User: The target is a non-specific serine/threonine protein kinase from Handroanthus impetiginosus.

Target sequence: MAPEYGSEGLVSTKCDIYSFGIMLMETFTRKRPTDDLFTAELSLRGGIYDTYPHSLSHVLDATLLNPDKDSFDKNVECISLIMKLALNCSSDLPGERTNMKDAWAALQKIRNQFFPHL

Starting minibinder: SKKVKKLKKEIKKLVKKAKKKAKKNGDPVLVYLAALFEIFTSGKPSDAFTDEELVEIYQMIAAELKAILA

Computed backbone of the complex, before any changes:
């Protein structure tokens, strides 16, 4: 849930984009923000933020990464761009978040770059 | 709208089939794409678009999922 939900009277599509970003993170790590792994010093978003981009493969869902060398680097690169978008969607400051239309456009760009024949 | 609701239902069915095919073929990237489209059609992201925009987006998603299944 977006941090600003505790603020009285705040209603924003920016809260919806925050949830979208977190769902992207859950999907590609298979971890929830509430998992016992996460503490005051380690959050789902924080783990992705700290490993992006060089060590990101360490936090991604291993069952979704093909160990085949040719596809592994492509898959990690694709998911890295998706995780960058997820980080931009889930900033603690609502004004820094992308909007949903721009997020959709970014996803289409990523899809076109890596899967042009679909 | 009725058309948007019908397309969302169709996409949910296609996503389920795409996930099965991807798992059977050992193609985890295809599972990612199906899951991504499922998340986008959840309901919260769709609130940012007009019905006309949603029809276009959902028709594109359905077409892509059908291509994956072909």
């Amino acid at each position: 849930m977006a941090p600003e939900y505790g603020s009285e009277g705040l209603v924003s599509t920016k809260c919806d984009i925050y949830s979208f970003g977190i769902m992207l993170m859950e999907t590609f790590t298979r971890k929830r923000p509430t998992d016992d792994l996460f503490t005051a010093e380690l959050s789902l978003r924080g783990g992705i933020y700290d490993t992006y981009p060089h060590s990101l493969s360490h936090v991604l869902d291993a069952t979704l990464l093909n160990p085949d060398k040719d596809s592994f680097d492509k898959n990690v690169e694709c998911i890295s761009l998706i995780m960058k978008l997820a980080l931009n969607c889930s900033s603690d400051l609502p004004g820094e978040r992308t909007n949903m239309k721009d997020a959709w456009a970014a996803l289409q760009k990523i899809r076109n770059q890596f899967f042009p024949h679909l | 709208s009725k058309k948007v609701k019908k397309l969302k239902k169709e996409i949910k069915k296609l996503v389920k089939k795409a996930k099965k095919k991807a798992k059977k073929n050992g193609d985890p990237v295809l599972v990612y794409l199906a899951a991504l489209f499922e998340i986008f059609t959840s309901g919260k992201p769709s609130d940012a678009f007009t019905d006309e925009e949603l029809v276009e987006i959902y028709q594109m998603i359905a077409a892509e999922l059908k291509a994956i299944l072909a």

Reply: All structures and binding outcomes here are computed predictions, not experimental measurements.

User: What does V29K/G43A do? The binder's Val29 rests against the target's Phe115, while Gly43 makes no steady contact.

Reply: Predicted binding is much stronger, and this mutant becomes the parent. Lys29 keeps the Phe115 contact, and Ala43 reaches target Phe20. Binder Leu30, Tyr32 and Leu33 gain contacts with target Phe115, Asn75 and Arg111 respectively, while binder Pro45 leaves Phe20. Alanine may steady the binder's second helix and cover a hydrophobic spot, but neither mutation is tested alone.

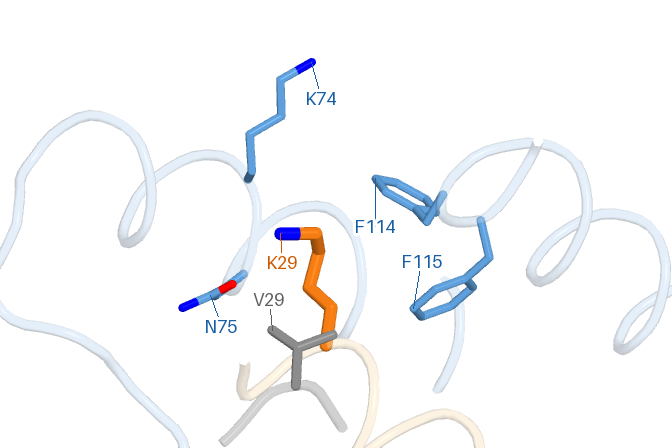
V29K near target Asn75 and Phe115, with the old side chain gray, the new one orange and target residues blue. These views use one predicted model apiece and draw its polar contacts as dashes; the text follows the consensus of the predictions, so the two can differ.

User: And P28G/Y32I? Pro28 grazes target Leu64, Asn66 and Asn75. Tyr32 lies against target Phe28, Leu64, Asn75, Cys78 and Ile79, and hydrogen-bonds to Leu64's backbone.

Reply: Predicted binding is about the same, so the parent stays. Gly28 skims Asn66 and Asn75, and Ile32 retains Phe28, Asn75 and Ile79. Hydrophobic contact at position 32 may matter more than the hydrogen bond.

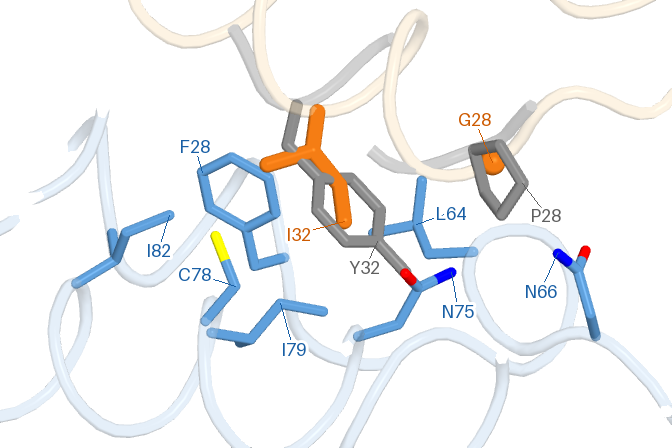
P28G/Y32I beside target Phe28, Leu64, Asn75 and Ile79.

User: What about K29Y/F40L? Lys29 touches target Phe115, and Phe40 sits among target Phe20, Met100, Trp104 and Leu107.

Reply: This mutant has much weaker predicted binding and cannot be placed reliably on the target. Leucine may fill that partly aromatic pocket less well than phenylalanine, though K29Y could contribute.

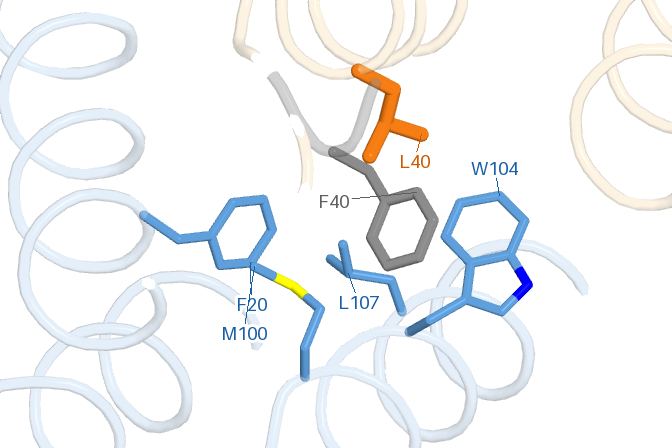
F40L among target Phe20, Met100, Trp104 and Leu107.

User: How does L30I/F49R fare? Leu30 contacts target Phe115 and Leu118, and Phe49, in the binder's loop, leans on target Met100 and Lys101.

Reply: Predicted binding is far weaker. No dependable pose emerges, but arginine would replace a hydrophobic ring with a positive charge near Lys101, which plausibly repels it.

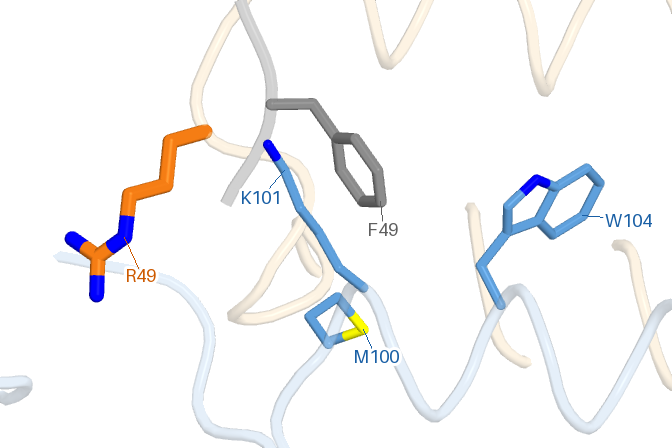
F49R overlaid on the parent's pose, near target Met100, Lys101 and Trp104.

User: What happens with P28L/K29L/F49Y/I68V? On the target, Pro28 brushes Leu64, Asn66 and Asn75, Lys29 meets Phe115, Phe49 meets Met100 and Lys101, and Ile68 meets Leu118.

Reply: Binding is predicted to be much weaker. The mutant's placement is uncertain, so contacts cannot show which mutation is responsible.

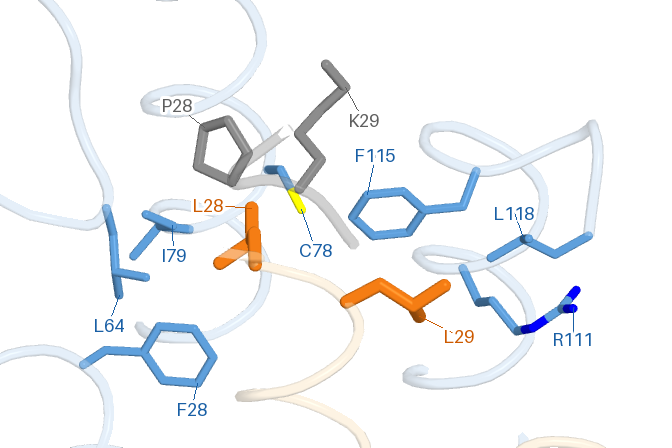
P28L/K29L with target Phe28, Leu64 and Phe115.

User: Consider L36I/F37M/D47E/F49Q. Leu36 touches target Ile82 and Leu107, Phe37 touches target Trp104 and Leu107, and Phe49 touches target Met100 and Lys101. Asp47 has no steady partner.

Reply: The result is far weaker predicted binding. Ile36 adds target Leu24 and Phe28, but Met37 keeps only Trp104, and neither Glu47 nor Gln49 holds a contact. Binder Ala48 and Ala67 also lose target Met100 and Leu118 respectively. Loosening the loop's hold on Met100 may be part of the cost.

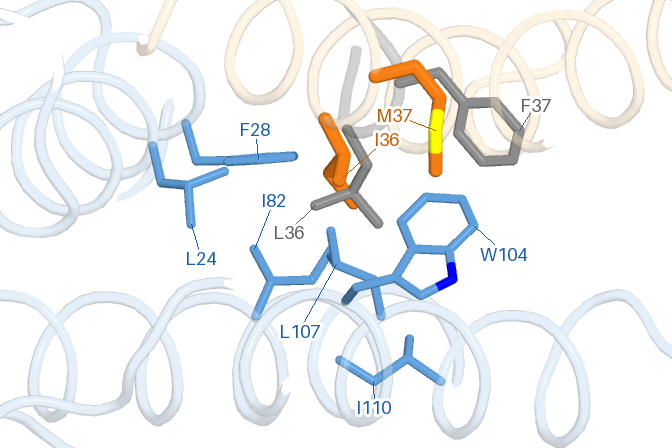
L36I/F37M near target Leu24, Ile82, Trp104 and Leu107.

User: And Y32K/F49L? Tyr32 occupies the target patch around Phe28, Leu64 and Ile79, and Phe49 covers target Met100 and Lys101.

Reply: Predicted binding weakens sharply, with no trustworthy pose. Lysine would bring charge into a largely hydrophobic patch, and leucine may be a poor substitute for the loop's ring. Either could account for the loss.

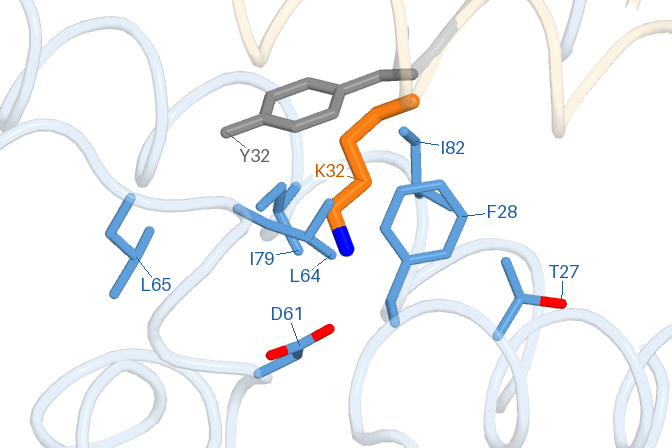
Y32K overlaid on the parent's pose, near target Phe28, Leu64 and Ile79.

User: What does L33F/L36P/P45A/A48V do? Leu33 contacts target Arg111 and Phe115, Leu36 contacts target Ile82 and Leu107, and Pro45 and Ala48 both meet target Met100.

Reply: It makes predicted binding much weaker. Phe33 adds target Leu118 and Val48 adds target Lys101, while Pro36 trades Ile82 for target Leu24 and Ala45 hardly reaches Met100. Binder Leu30, Ile39 and Ala43 lose contacts along the second helix, suggesting that proline, which lacks a backbone hydrogen-bond donor, distorts it.

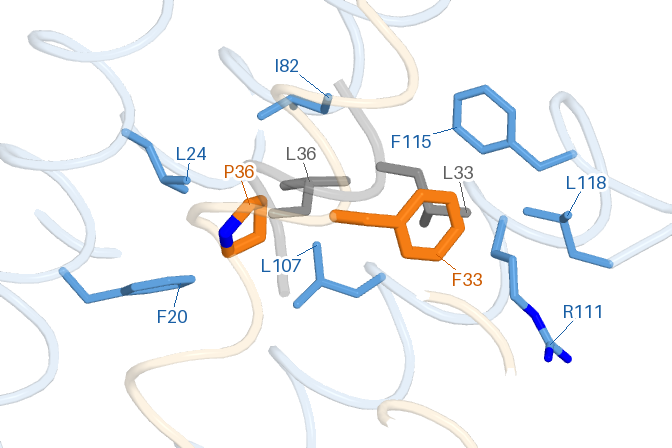
L33F/L36P beside target Leu24, Leu107, Arg111 and Phe115.

User: How about P45A/D47E, in the loop? Pro45 rests on target Met100, and Asp47 has no lasting contact.

Reply: Predicted binding is far weaker, and the bound arrangement is unresolved. Proline's rigidity may help shape the loop, but there are no contacts to confirm that.

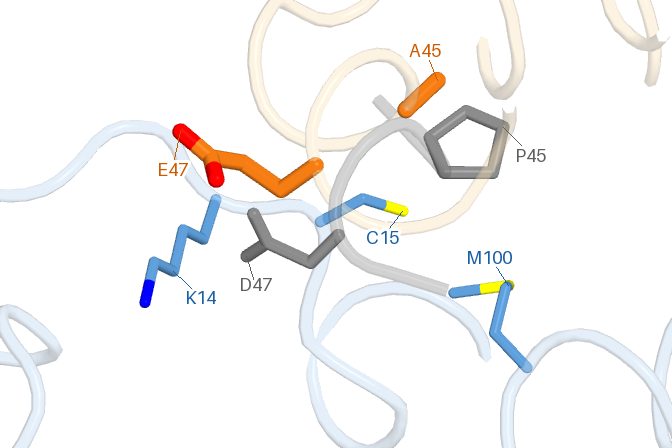
P45A/D47E near target Lys14, Cys15 and Met100.

User: And E53D/I61A, in the third helix? Glu53 forms a salt bridge with target Lys101, and Ile61 lies against target Trp104.

Reply: The pair gives much weaker predicted binding, without a reliable pose. Both side chains shrink, so aspartate may fall short of Lys101, and alanine may leave Trp104 less covered.

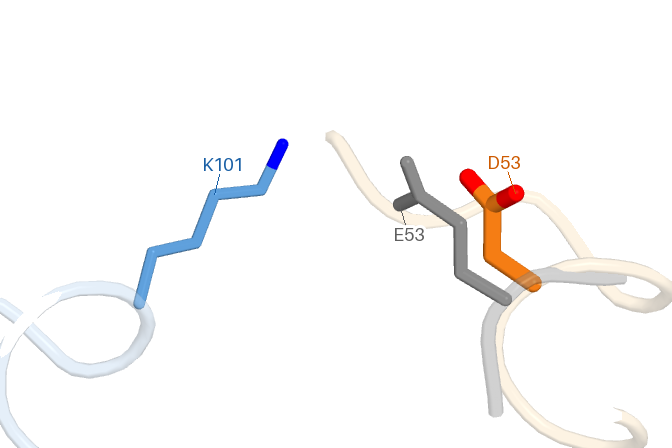
E53D overlaid on the parent's pose, beside target Lys101.

User: What of L30M/F40D/A48G/E53K? Leu30 touches target Phe115 and Leu118, Phe40 fills the pocket by target Phe20 and Trp104, Ala48 meets target Met100, and Glu53 pairs with target Lys101.

Reply: Predicted binding is much weaker here. The binder finds no convincing placement. Likely reasons include a negative charge in a hydrophobic pocket and a lysine facing Lys101, though their effects cannot be separated.

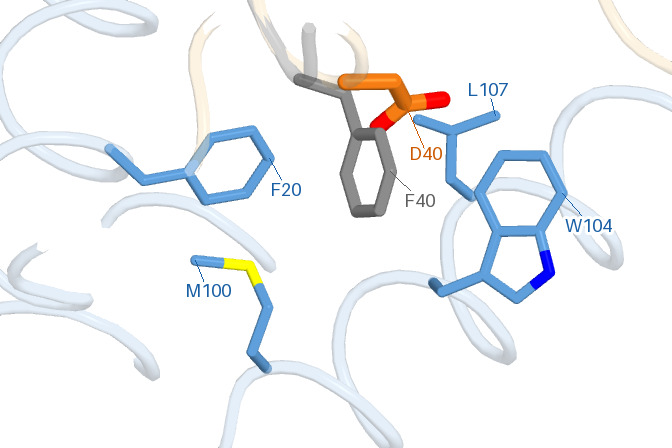
F40D overlaid on the parent's pose, among target Phe20, Met100, Trp104 and Leu107.

User: How does K29Y/Y32L/L33M/A48Y do? On the target, Lys29 contacts Phe115, Tyr32 the patch around Phe28, Leu33 both Arg111 and Phe115, and Ala48 contacts Met100.

Reply: Its predicted binding is far weaker, and its pose is too uncertain to explain why. Tyrosine may be too bulky for position 48, but that is only one possibility.

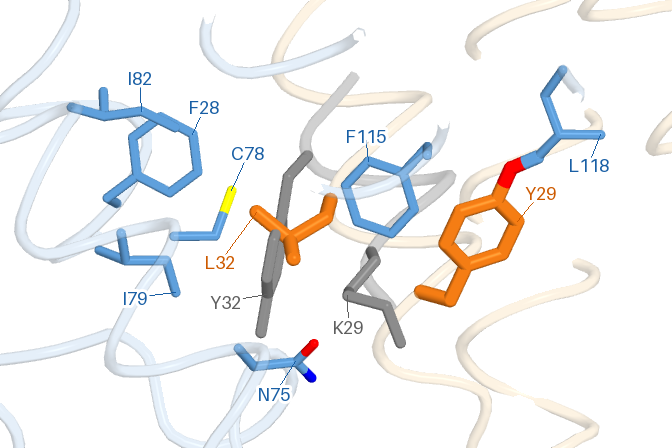
K29Y/Y32L with target Phe28, Ile79 and Phe115.

User: What about P28K/E64D? Pro28 lightly touches target Leu64, Asn66 and Asn75, and Glu64 forms a salt bridge with target Arg111.

Reply: Predicted binding is stronger, making this the new parent. Lys28 lies along target Leu64, Leu65 and Asn66 and hydrogen-bonds to the backbone of target Thr63. Asp64 keeps the salt bridge and adds target Leu118, although binder Pro45 and Met60 ease off target Met100 and Trp104. Lysine's reach along the target loop plausibly helps, but E64D may share the credit.

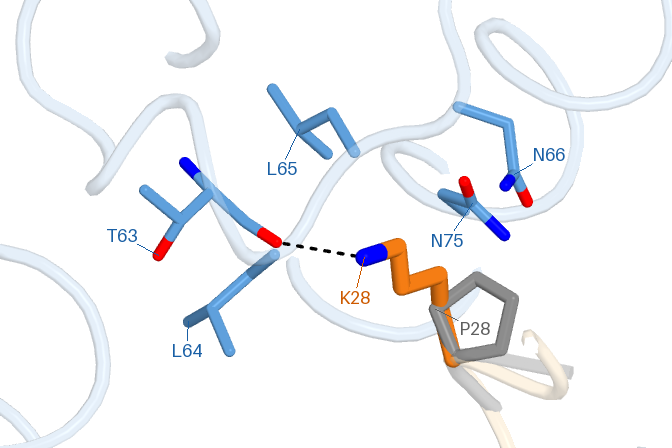
P28K beside target Thr63, Leu64, Leu65 and Asn66.

User: And S1P/A35L? Ser1 makes no steady contact, and Ala35 just grazes target Thr27 and Phe28.

Reply: Predicted binding is essentially unchanged, and the parent is kept. Pro1 has no partner either. Leu35 settles against Thr27 and Phe28, while binder Ile68 loses target Leu118, perhaps offsetting that gain.

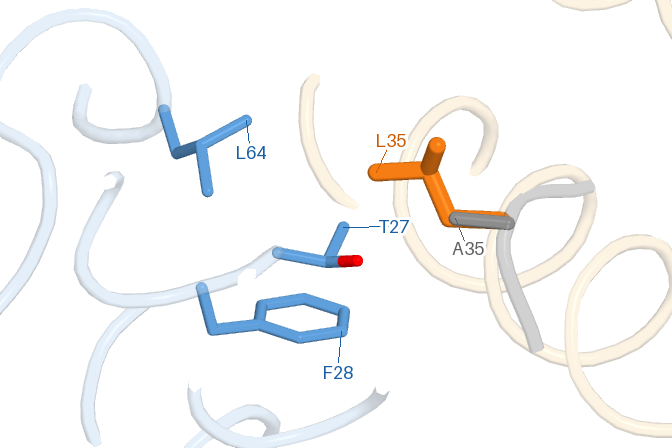
A35L near target Thr27, Phe28 and Leu64.

User: What does F37Y/I39T do? Phe37 touches target Leu107, and Ile39 sits against target Phe20, Met23, Leu24 and Thr27.

Reply: It leaves predicted binding about level, so neither mutation is carried forward. Tyr37 adds target Trp104, and Thr39 loses only Thr27. Both positions seem to accept a hydroxyl when most packing survives, unless opposing effects cancel.

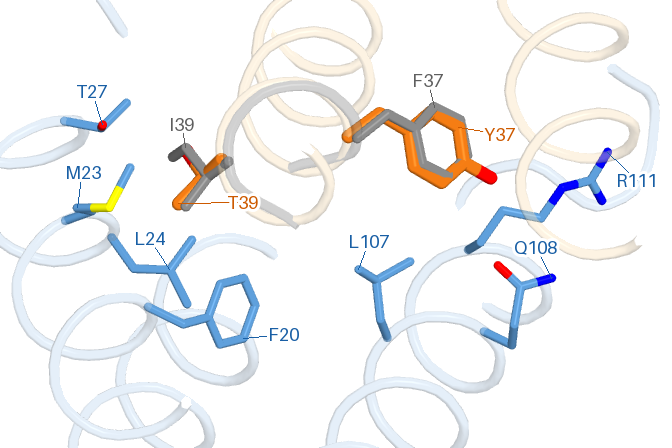
F37Y/I39T with target Phe20, Met23, Thr27 and Leu107.

User: How about K44V/M60T? Lys44 brushes target Asp16, and Met60 brushes target Trp104 and Gln108.

Reply: Binding is predicted to be weaker. Val44 skims target Met100 and Thr60 rests on Trp104, while binder Lys28 and Tyr32 lose target Leu65 and Cys78 respectively. Removing a positive charge near Asp16 might matter, but the contacts give no clear explanation.

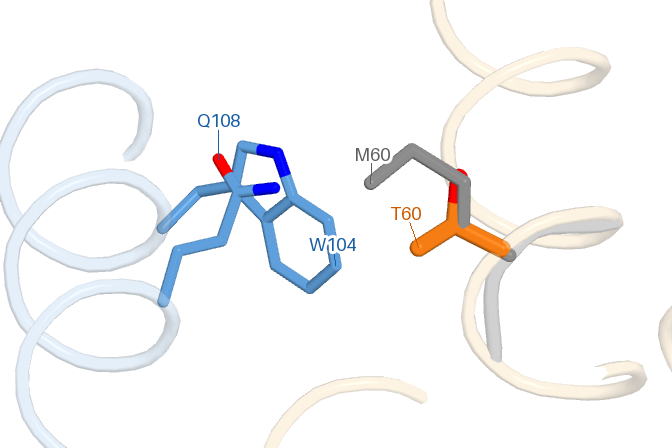
M60T beside target Trp104 and Gln108.

User: Consider A35G/F37Y/A48R/E53V. On the target, Ala35 grazes Thr27 and Phe28, Phe37 meets Leu107, Ala48 meets Met100, and Glu53 pairs with Lys101.

Reply: Predicted binding becomes much weaker, and no pose is dependable. Valine cannot form the salt bridge, arginine may crowd the loop, and glycine may loosen the helix. F37Y, tolerated earlier, is a less likely cause.

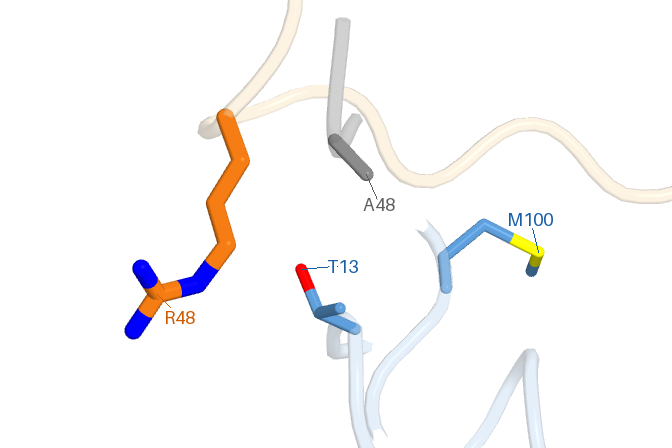
A48R overlaid on the parent's pose, near target Thr13 and Met100.

User: And Y32I/A35L/K44V/A48S? Tyr32 covers the patch around target Phe28 and hydrogen-bonds to target Leu64. Ala35 skims target Thr27 and Phe28, Lys44 skims target Asp16, and Ala48 rests on target Met100.

Reply: This mutant has stronger predicted binding and becomes the parent. Ile32 gives up the hydrogen bond but holds target Phe28, Leu64, Asn75 and Ile79, and Leu35 presses against Thr27, Phe28 and Leu64. Ser48 keeps Met100, which Val44 grazes. Binder Val31 gains Leu64 and Pro45 regains Met100, while Ile68 loses target Leu118. Ile32 and Leu35 may form a better hydrophobic surface together, since neither improved the earlier mutant carrying it, but the loop mutations could also contribute.

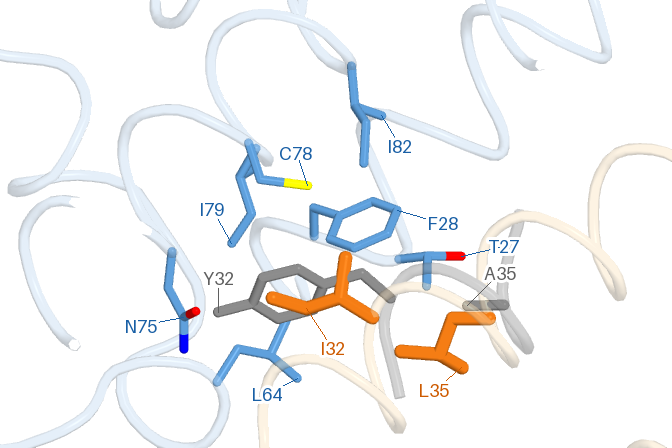
Y32I/A35L among target Thr27, Phe28, Leu64 and Ile79.

User: Which design is best overall, and what does this target want?

Reply: The best combines V29K/G43A, P28K/E64D and Y32I/A35L/K44V/A48S. Its predicted binding is much stronger than the starting design's, and its interface is modelled with confidence.

Final sequence: SKKVKKLKKEIKKLVKKAKKKAKKNGDKKLVILALLFEIFTSAVPSDSFTDEELVEIYQMIAADLKAILA

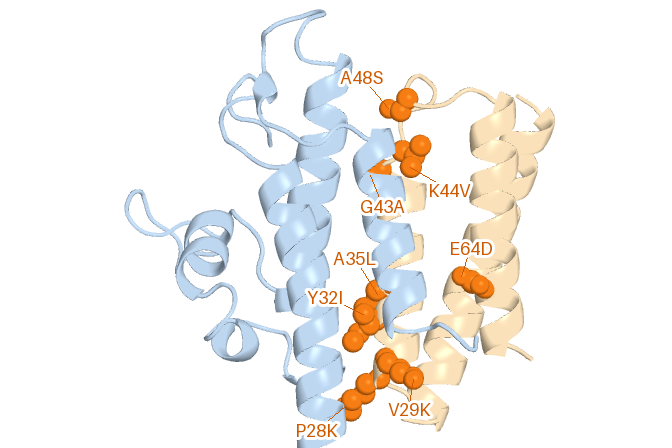
The final complex, with the target pale blue, the binder pale orange and side chains that differ from the start as orange spheres.

The predictions favor a hydrophobic face on the binder's second helix. Ile32 and Leu35 cover target Phe28 and Leu64, Leu36 and Phe37 meet target Leu107, Ile39 and Ala43 meet target Phe20, and aromatic Phe40 fills the pocket by target Trp104. Near the helix's start, a long Lys28 reaches the backbone of target Thr63, while Lys29, Leu30 and Leu33 gather around target Phe115.

In the binder's loop, they favor Pro45, alanine or serine at 48, and Phe49, all against target Met100. In the third helix, they favor hydrophobic Ile57 and Ile61 on target Trp104, Glu53 opposite target Lys101, and an acidic residue at 64 opposite target Arg111.

They disfavor charge at binder positions 32 and 40, proline at 36, bulk at 48, and replacing Phe40, Pro45, Phe49 or Glu53. Every mutant carries several mutations, so each of these preferences is an inference from combinations.